The target is an SH3 domain-containing protein from Actinacidiphila.

Target sequence: MRLAATAATLGAAALIAGLGTVSAQAATTSVVTPNACENFTHPNNSSATYLTNTGTKNMYSGAESSCGVTGYLNPGNIFDAYCWHGNAAGQEWIYGLNSSTGKAGWVYAPSIVKVSGTLNPCNG

Starting antibody Fv, numbered sequentially along each chain: VH: EVQLQQSGAEIVRSGASVKLSCAASGFTITTYKMHWVKQRPEQGLEWIGWIVPFNGFTAYAPKFQGKATMTADTSSNTAYLQLSRLTSEDTAVYFCNGVGLSRSRRAKSYWGQGTTLTVSS VL: DVLMTQTPLSLPVSLGDQASISCRSSQSLLNDVGNSALEWYLQKPGQSPKLLIYKASNRFSGVPDRFSGSGSGTDFTLKISRVEAEDLGVYYCFQRFGQPHTFGGGTKLEIK

A model of the two together, with the target as the first chain:
């Protein structure tokens, strides 16, 4: 038996007349999905560099923890920060480059410590 | 001018410990990564490890774990290398090297003049 | 550990000659943005090492343009287009891609 979506679709069609479907298709409830990945424009407008204050930190594809992990900031890795963004949940996130690995991504700002330079907002 | 000034030559008995210093002037070590490098007589260079004085993080080459201890004193702007249980294999010149953490200083690299350690039996 | 192999071990030249030194790593030093974490140093007798080249091909501040670095990944070359007396000494390649960071065995550049 193949998973090919052949059997499921035809079986449902055979029972459609039995359900006498209600036309209440507009009654779909909209559920706000928490933690939708928020990506934001991230110009390189800053001179700041950062390190982790404890252990290895995830780097993300957007300014939220629901985004995919694109890399890591290990102890001693130097993070060249491009800009900061306050996301819809009120968290501060920093986009930049891990200069040790070459990975770029968003890092949760409270998890890293500035060691030089100035950090500007991503829309500034 | 910018300098890394290392402590003077040491002659120390086998089995003892020694603490070598690397004092920075012209820059602040908290904005640098401080490396240590060993060179035995007529031999090549070996990387010992680094310390980031800003947060105290260290990394050591495996052969120096348990042998070397790197520390830094940010108030005196000085990095230290302590070597324990000295043997003749520890007889070498020891260099410190500072590499900038900022983007503008990333290409900055400063070397101390080296400290000669001689381990007598 | 990343093994760094330099050739030759000794390179006798005449002043004005071109010199070429090879460094090969046991693993790629290439990062995700296309830079190789490879440095070249010169150590003159009785002196500390001096940085010449970083990221495989970038000359450090104050290094004469007769020095050039090339290569990527695992194979790297340092060239000196016209050797001068001040260029004599031992050349080392050094990788900072992986820990432990490691030096090559050195190449002694000397006048024949």

All structures and outcomes here come from computed predictions, not measurements.

## Candidate 1: VH 54 and VL 31

Problem: What happens when VH Phe54→Glu and VL Asn31→Lys add charges to CDR-H2 and CDR-L1?

Solution: This candidate is expected to be a much weaker binder, so the starting design remains the current lead. VH Phe54 rests against target Val115 and VL Asn31 against target Gly102, but the mutant cannot be placed reliably. Charge may suit these contacts poorly, though neither mutation can be blamed alone.

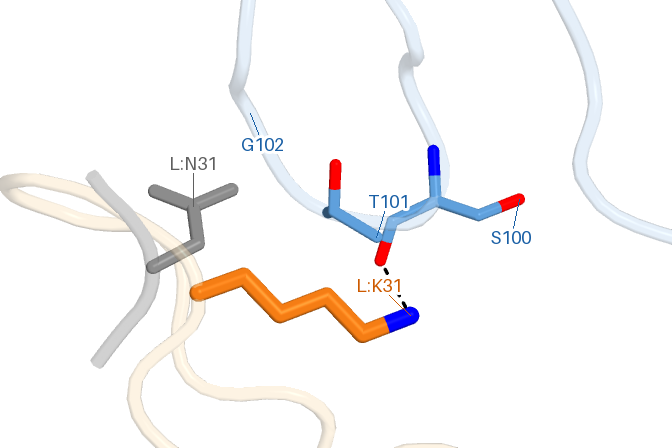
VL Asn31→Lys near target Ser100, Thr101 and Gly102, with the old side chain gray, the new one orange and target residues blue. Only one of the repeated predictions is pictured each time, with dashes for its possible hydrogen bonds; some don't hold up in repeat predictions, and the text doesn't count them.

## Candidate 2: VH 57

Problem: Does adding a hydroxyl to CDR-H2 with VH Phe57→Tyr matter?

Solution: Predicted binding is about the same, and the current lead stays. Both rings lie against target Pro75, and tyrosine also reaches Gly76. New packing elsewhere, on target Thr49 and Leu97, brings no evident benefit.

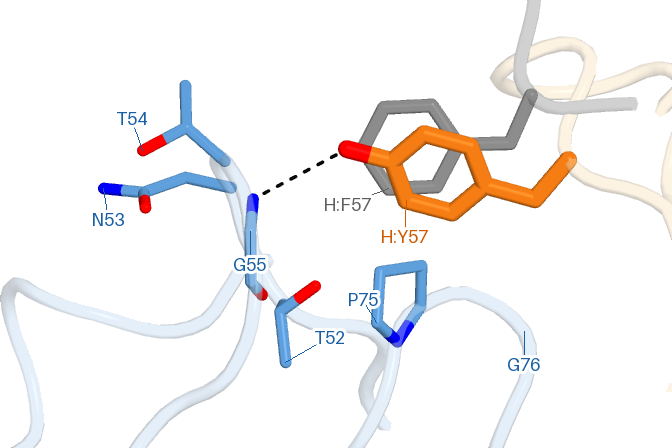
VH Phe57→Tyr beside target Thr52 to Gly55, Pro75 and Gly76.

## Candidate 3: VL 32

Problem: How does VL Asp32→Trp, a large aromatic in CDR-L1, fare?

Solution: It is expected to be a comparable binder and is not kept. Tryptophan preserves aspartate's contact with target Lys103, adding packing on Gly102 and a backbone-to-backbone hydrogen bond with Thr101. The negative charge therefore seems dispensable.

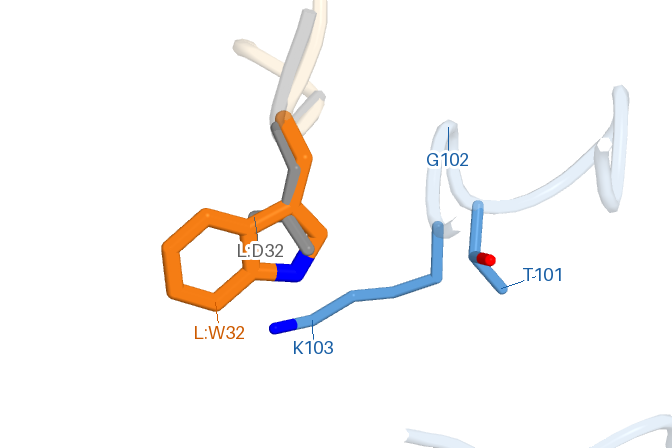
VL Asp32→Trp with target Thr101, Gly102 and Lys103.

## Candidate 4: VH 54

Problem: What does shrinking a CDR-H2 side chain with VH Phe54→Ser do?

Solution: Expected binding is essentially unchanged, so phenylalanine stays. Serine only grazes target Val115, where the ring packs, while VH Leu101 gains a backbone hydrogen bond to target Thr49. Either the ring contributes little or the new bond compensates.

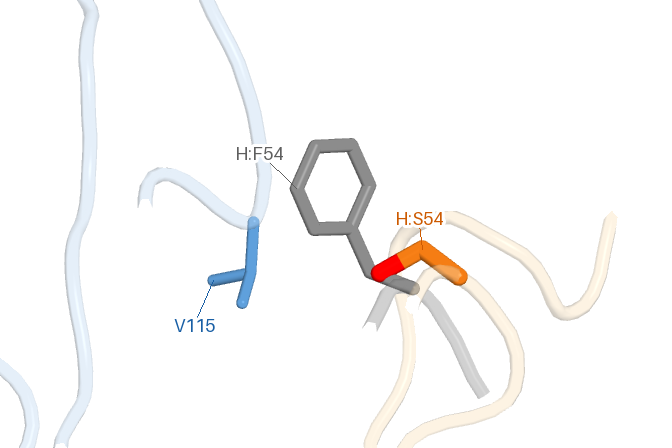
VH Phe54→Ser near target Val115, with the old binder overlaid on the new pose.

## Candidate 5: VH 55 and 101

Problem: What comes of pairing VH Asn55→Phe in CDR-H2 with VH Leu101→Ser in CDR-H3?

Solution: The result is expected to be a weaker binder, and both mutations are dropped. In the current lead, VH Asn55 brushes target Leu51, while VH Leu101 nestles against target Ile78 and Val115. The mutant has no dependable pose. Losing leucine's hydrophobic contact is a plausible cause, but this pair does not isolate it.

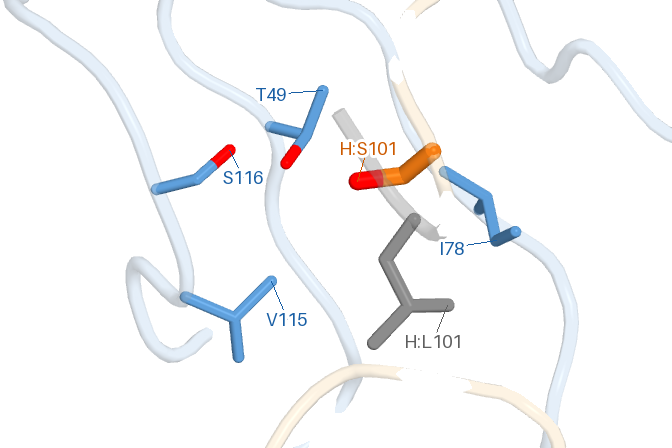
VH Leu101→Ser, placed on the earlier pose, with target Thr49, Ile78, Val115 and Ser116.

## Candidate 6: VH 106

Problem: How does VH Arg106→Lys, which preserves a CDR-H3 charge, compare?

Solution: Lysine is expected to give a weaker binder, so arginine stays. Arginine forms a salt bridge with target Asp80 and a hydrogen bond to Ser99, whereas the mutant's placement is uncertain. The reach and shape of the guanidinium group probably matter beyond its charge.

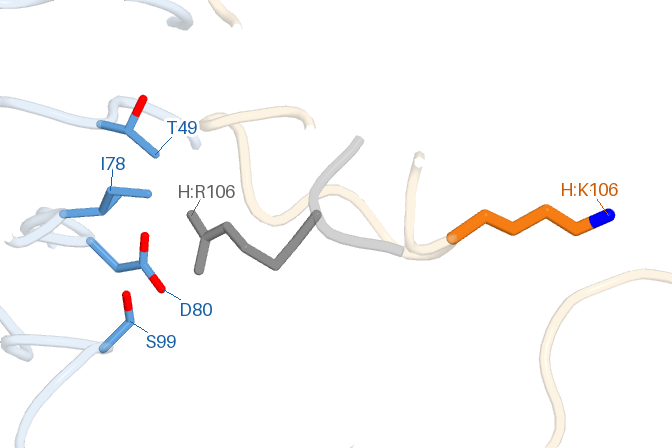
VH Arg106→Lys, placed on the earlier pose, with target Thr49, Ile78, Asp80 and Ser99.

## Candidate 7: VH 33

Problem: What follows when VH Lys33→Gln removes a charge from CDR-H1?

Solution: This is expected to be a stronger binder and becomes the current lead. Lysine's hydrogen bond to the target Gly76 backbone gives way to faint contact with Gly76 and Ile78. Meanwhile, VH Leu101 gains a backbone hydrogen bond to target Thr49, and VL Val33 meets target Leu97. A neutral side chain may be easier to bury beside the target's hydrophobic Ile78.

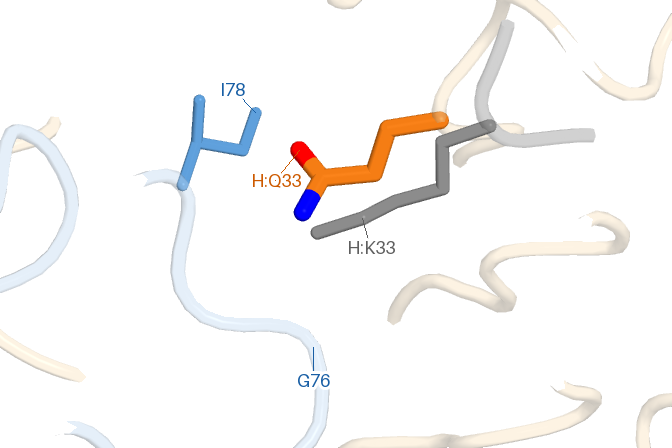
VH Lys33→Gln beside target Gly76 and Ile78.

## Candidate 8: VH 103

Problem: What is the effect of VH Arg103→Tyr in CDR-H3?

Solution: A binder of similar strength is expected, and the mutation is left behind. Arginine hydrogen-bonds to target Asn44 and the backbones of Ser46 and Ala81; tyrosine makes no lasting contact. The pose shifts, breaking the VH Leu101 bond to target Thr49 and the VH Arg106 salt bridge. New hydrogen bonds may compensate: VH Ser104 reaches target Asp80, and VH Arg105 the target Ser46 backbone.

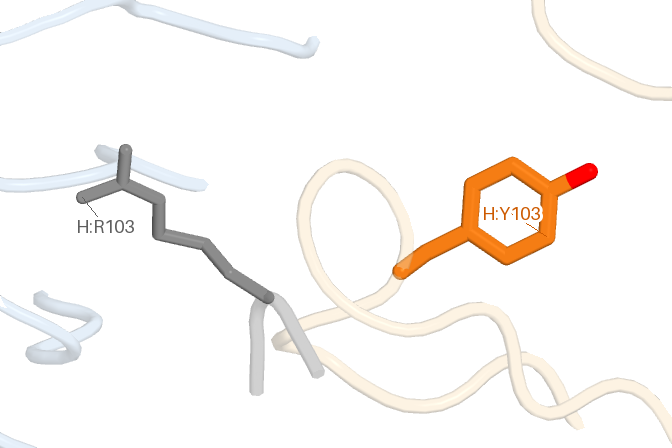
VH Arg103→Tyr, with the old binder overlaid on the new pose.

## Candidate 9: VH 55

Problem: Does the polar-to-hydrophobic swap VH Asn55→Ile change anything?

Solution: Predicted strength holds level, leaving the current lead in place. Asparagine skims target Leu51, Thr52 and Gly76, while isoleucine settles against Leu51. The chemistry matches, but this contact alone seems insufficient.

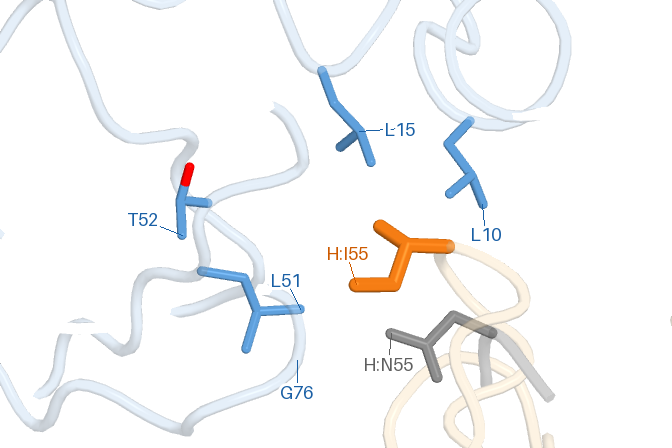
VH Asn55→Ile with target residues including Leu51, Thr52 and Gly76.

## Candidate 10: VH 101

Problem: What does VH Leu101→Ser do on its own?

Solution: A much weaker binder is expected, so leucine stays. It packs against target Ile78 and Val115 and hydrogen-bonds through its backbone to Thr49. With serine, no convincing pose emerges, probably because it is too small and polar to cover that hydrophobic patch.

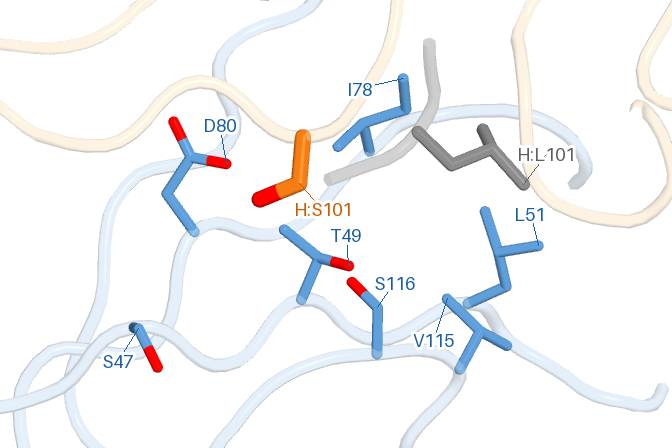
VH Leu101→Ser amid target residues including Thr49, Ile78 and Val115.

## Candidate 11: VH 52 and 101

Problem: How do VH Val52→Thr and VH Leu101→Glu fare together?

Solution: The pair is expected to make a far weaker binder and is discarded. VH Val52 normally contacts target Gly76, and VH Leu101 covers target Ile78 and Val115, but the mutant's contacts cannot be assigned with confidence. Glutamate probably suits that nonpolar patch poorly, although threonine may also contribute.

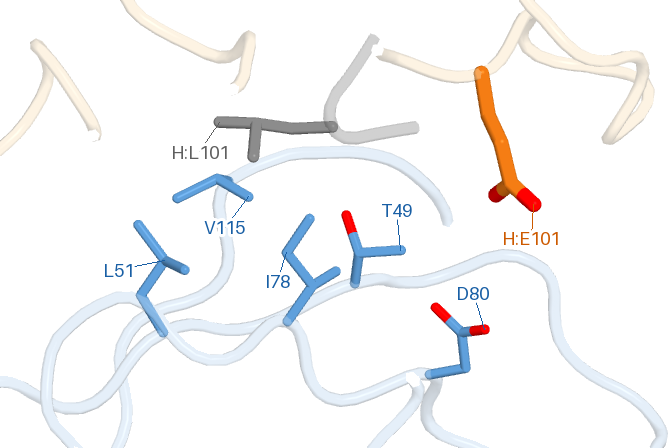
VH Leu101→Glu, placed on the earlier pose, near target Thr49, Leu51, Ile78, Asp80 and Val115.

## Candidate 12: VL 97

Problem: What happens when VL Phe97→Asn trades a ring for an amide in CDR-L3?

Solution: The candidate is expected to be a stronger binder and takes over as the current lead. Both residues only graze target Ser100, Thr101 and Gly102, so local contacts do not explain the gain. The effect may be indirect, since VH Gln33 now hydrogen-bonds to the target Gly76 backbone.

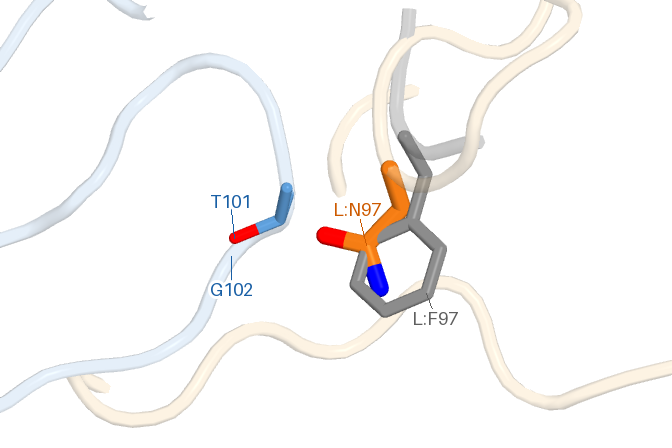
VL Phe97→Asn near target Thr101 and Gly102.

## Candidate 13: VH 54 and 55

Problem: What if VH Phe54→Met accompanies VH Asn55→Ile?

Solution: Together they are expected to give a stronger binder, and both join the current lead. Phenylalanine contacts target Leu51 and Val115 beforehand. Methionine keeps Val115, while isoleucine packs against target Leu51 and Asn53 in place of asparagine's glancing contacts. VH Phe57 loses target Gly76. Since isoleucine alone made little difference in an earlier design, the neighbors may fit best together, but methionine is untested alone.

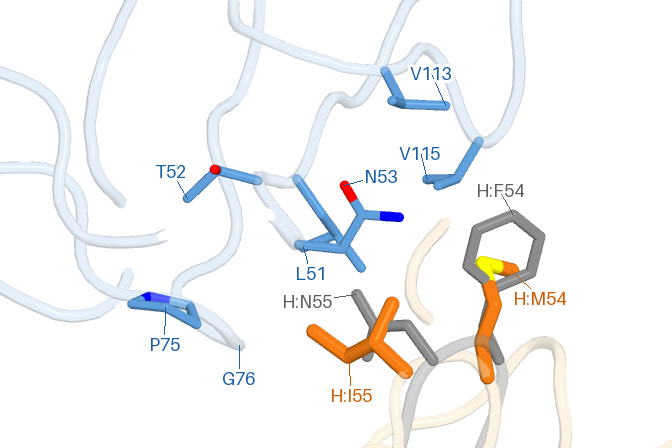
VH Phe54→Met and Asn55→Ile with target residues including Leu51, Asn53 and Val115.

## Candidate 14: VH 57 and 103

Problem: Where does combining VH Phe57→Tyr with VH Arg103→Asn lead?

Solution: This combination is expected to be a weaker binder and is set aside. Tyrosine retains target Pro75, but asparagine loses arginine's hydrogen bonds and its packing on target Ser47 and Asp80. VH Arg106 also releases target Ser99. Tyrosine at VH 57 was neutral earlier, so suspicion falls on asparagine, which brings none of the replacement bonds seen in candidate 8.

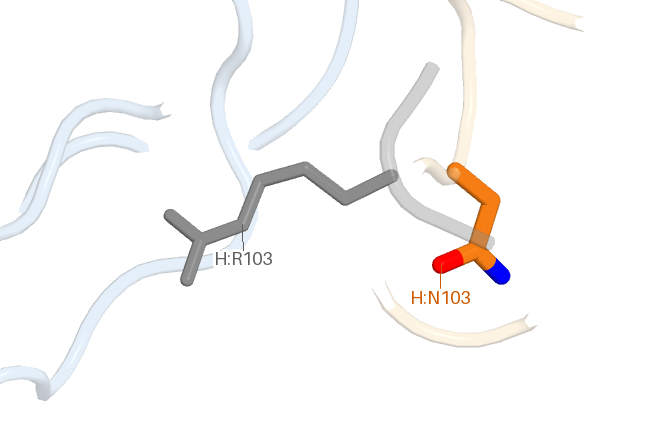
VH Arg103→Asn, with the old binder overlaid on the new pose.

## Candidate 15: VH 100

Problem: How does CDR-H3 respond to VH Gly100→Asp?

Solution: A stronger binder is expected, making this the current lead. Glycine lightly touches target Ile78, aspartate has no persistent target contact, and VH Arg106 loses its hydrogen bond to target Ser99. These contacts do not explain the improvement; replacing flexible glycine might steady the loop.

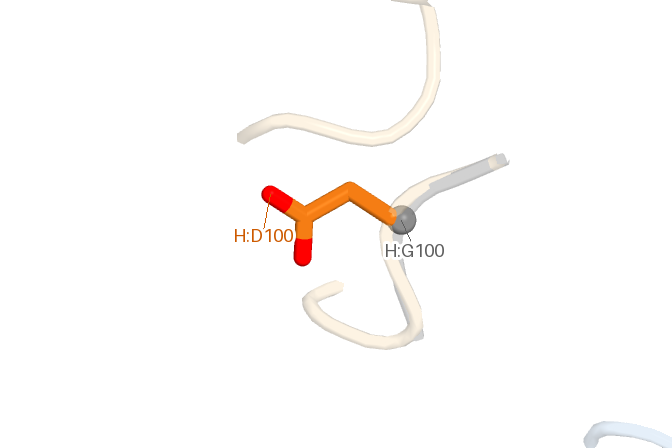
VH Gly100→Asp, with no target residue close enough to show.

## Candidate 16: VL 32

Problem: What results from VL Asp32→Gly in CDR-L1?

Solution: It is expected to be a much weaker binder, and aspartate stays. The backbone hydrogen bond with target Gly102 survives, but packing on Lys103 and Ala104 and the bond to the Ala104 backbone disappear. CDR-H2 also loses contacts with target Asn53, Pro75 and Gly76, although VH Arg106 gains a hydrogen bond to target Thr49. Since tryptophan was tolerated earlier, the likely trouble is lost packing or added flexibility rather than lost charge.

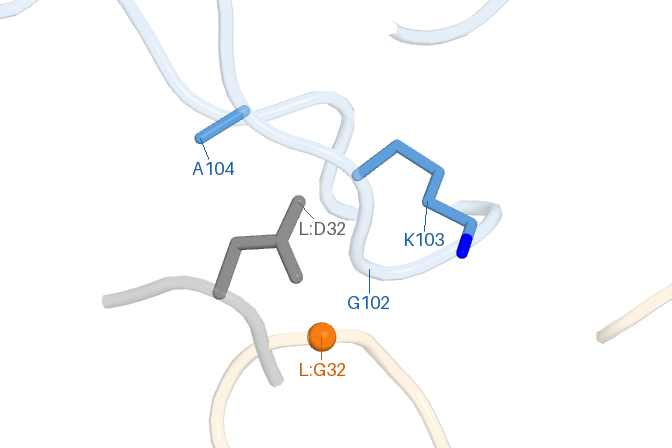
VL Asp32→Gly beside target Gly102, Lys103 and Ala104.

## What the predictions favor

Candidate 15 is the best design overall and is expected to be a much stronger binder than the start. It carries VH Lys33→Gln, Phe54→Met, Asn55→Ile and Gly100→Asp, plus VL Phe97→Asn.

Final sequence: VH: EVQLQQSGAEIVRSGASVKLSCAASGFTITTYQMHWVKQRPEQGLEWIGWIVPMIGFTAYAPKFQGKATMTADTSSNTAYLQLSRLTSEDTAVYFCNGVDLSRSRRAKSYWGQGTTLTVSS VL: DVLMTQTPLSLPVSLGDQASISCRSSQSLLNDVGNSALEWYLQKPGQSPKLLIYKASNRFSGVPDRFSGSGSGTDFTLKISRVEAEDLGVYYCFQRNGQPHTFGGGTKLEIK

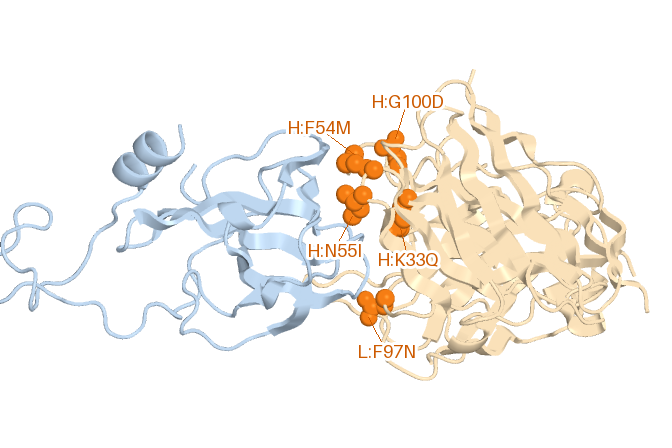
The final complex, with the target pale blue, the binder pale orange and mutated side chains as orange spheres.

In this confidently modelled interface, CDR-H3 appears central. The predictions favor hydrophobic leucine at VH 101 against target Ile78 and Val115, and arginine at VH 106 opposite target Asp80. Arginine at VH 103 bonds to target Asn44, Ser46 and Ala81, though tyrosine is tolerated with a shifted pose.

Around that core, they favor neutral glutamine at VH 33 beside target Gly76, and a hydrophobic CDR-H2, with VH Trp50, Val52, Met54, Ile55 and Phe57 covering target Asn53, Pro75, Gly76 and Val115. VL Asn31, Asp32 and Val33 hold the surface around target Leu97 and Gly102 to Ala104, with VL 32 needing a side chain that can pack. VH Asp100 and VL Asn97 are preferred despite little direct contact.

The predictions argue against serine at VH 101, lysine at VH 106 and glycine at VL 32. Less certainly, because they appear only in paired mutations, avoid glutamate at VH 101, asparagine at VH 103, and the combination of VH Glu54 with VL Lys31.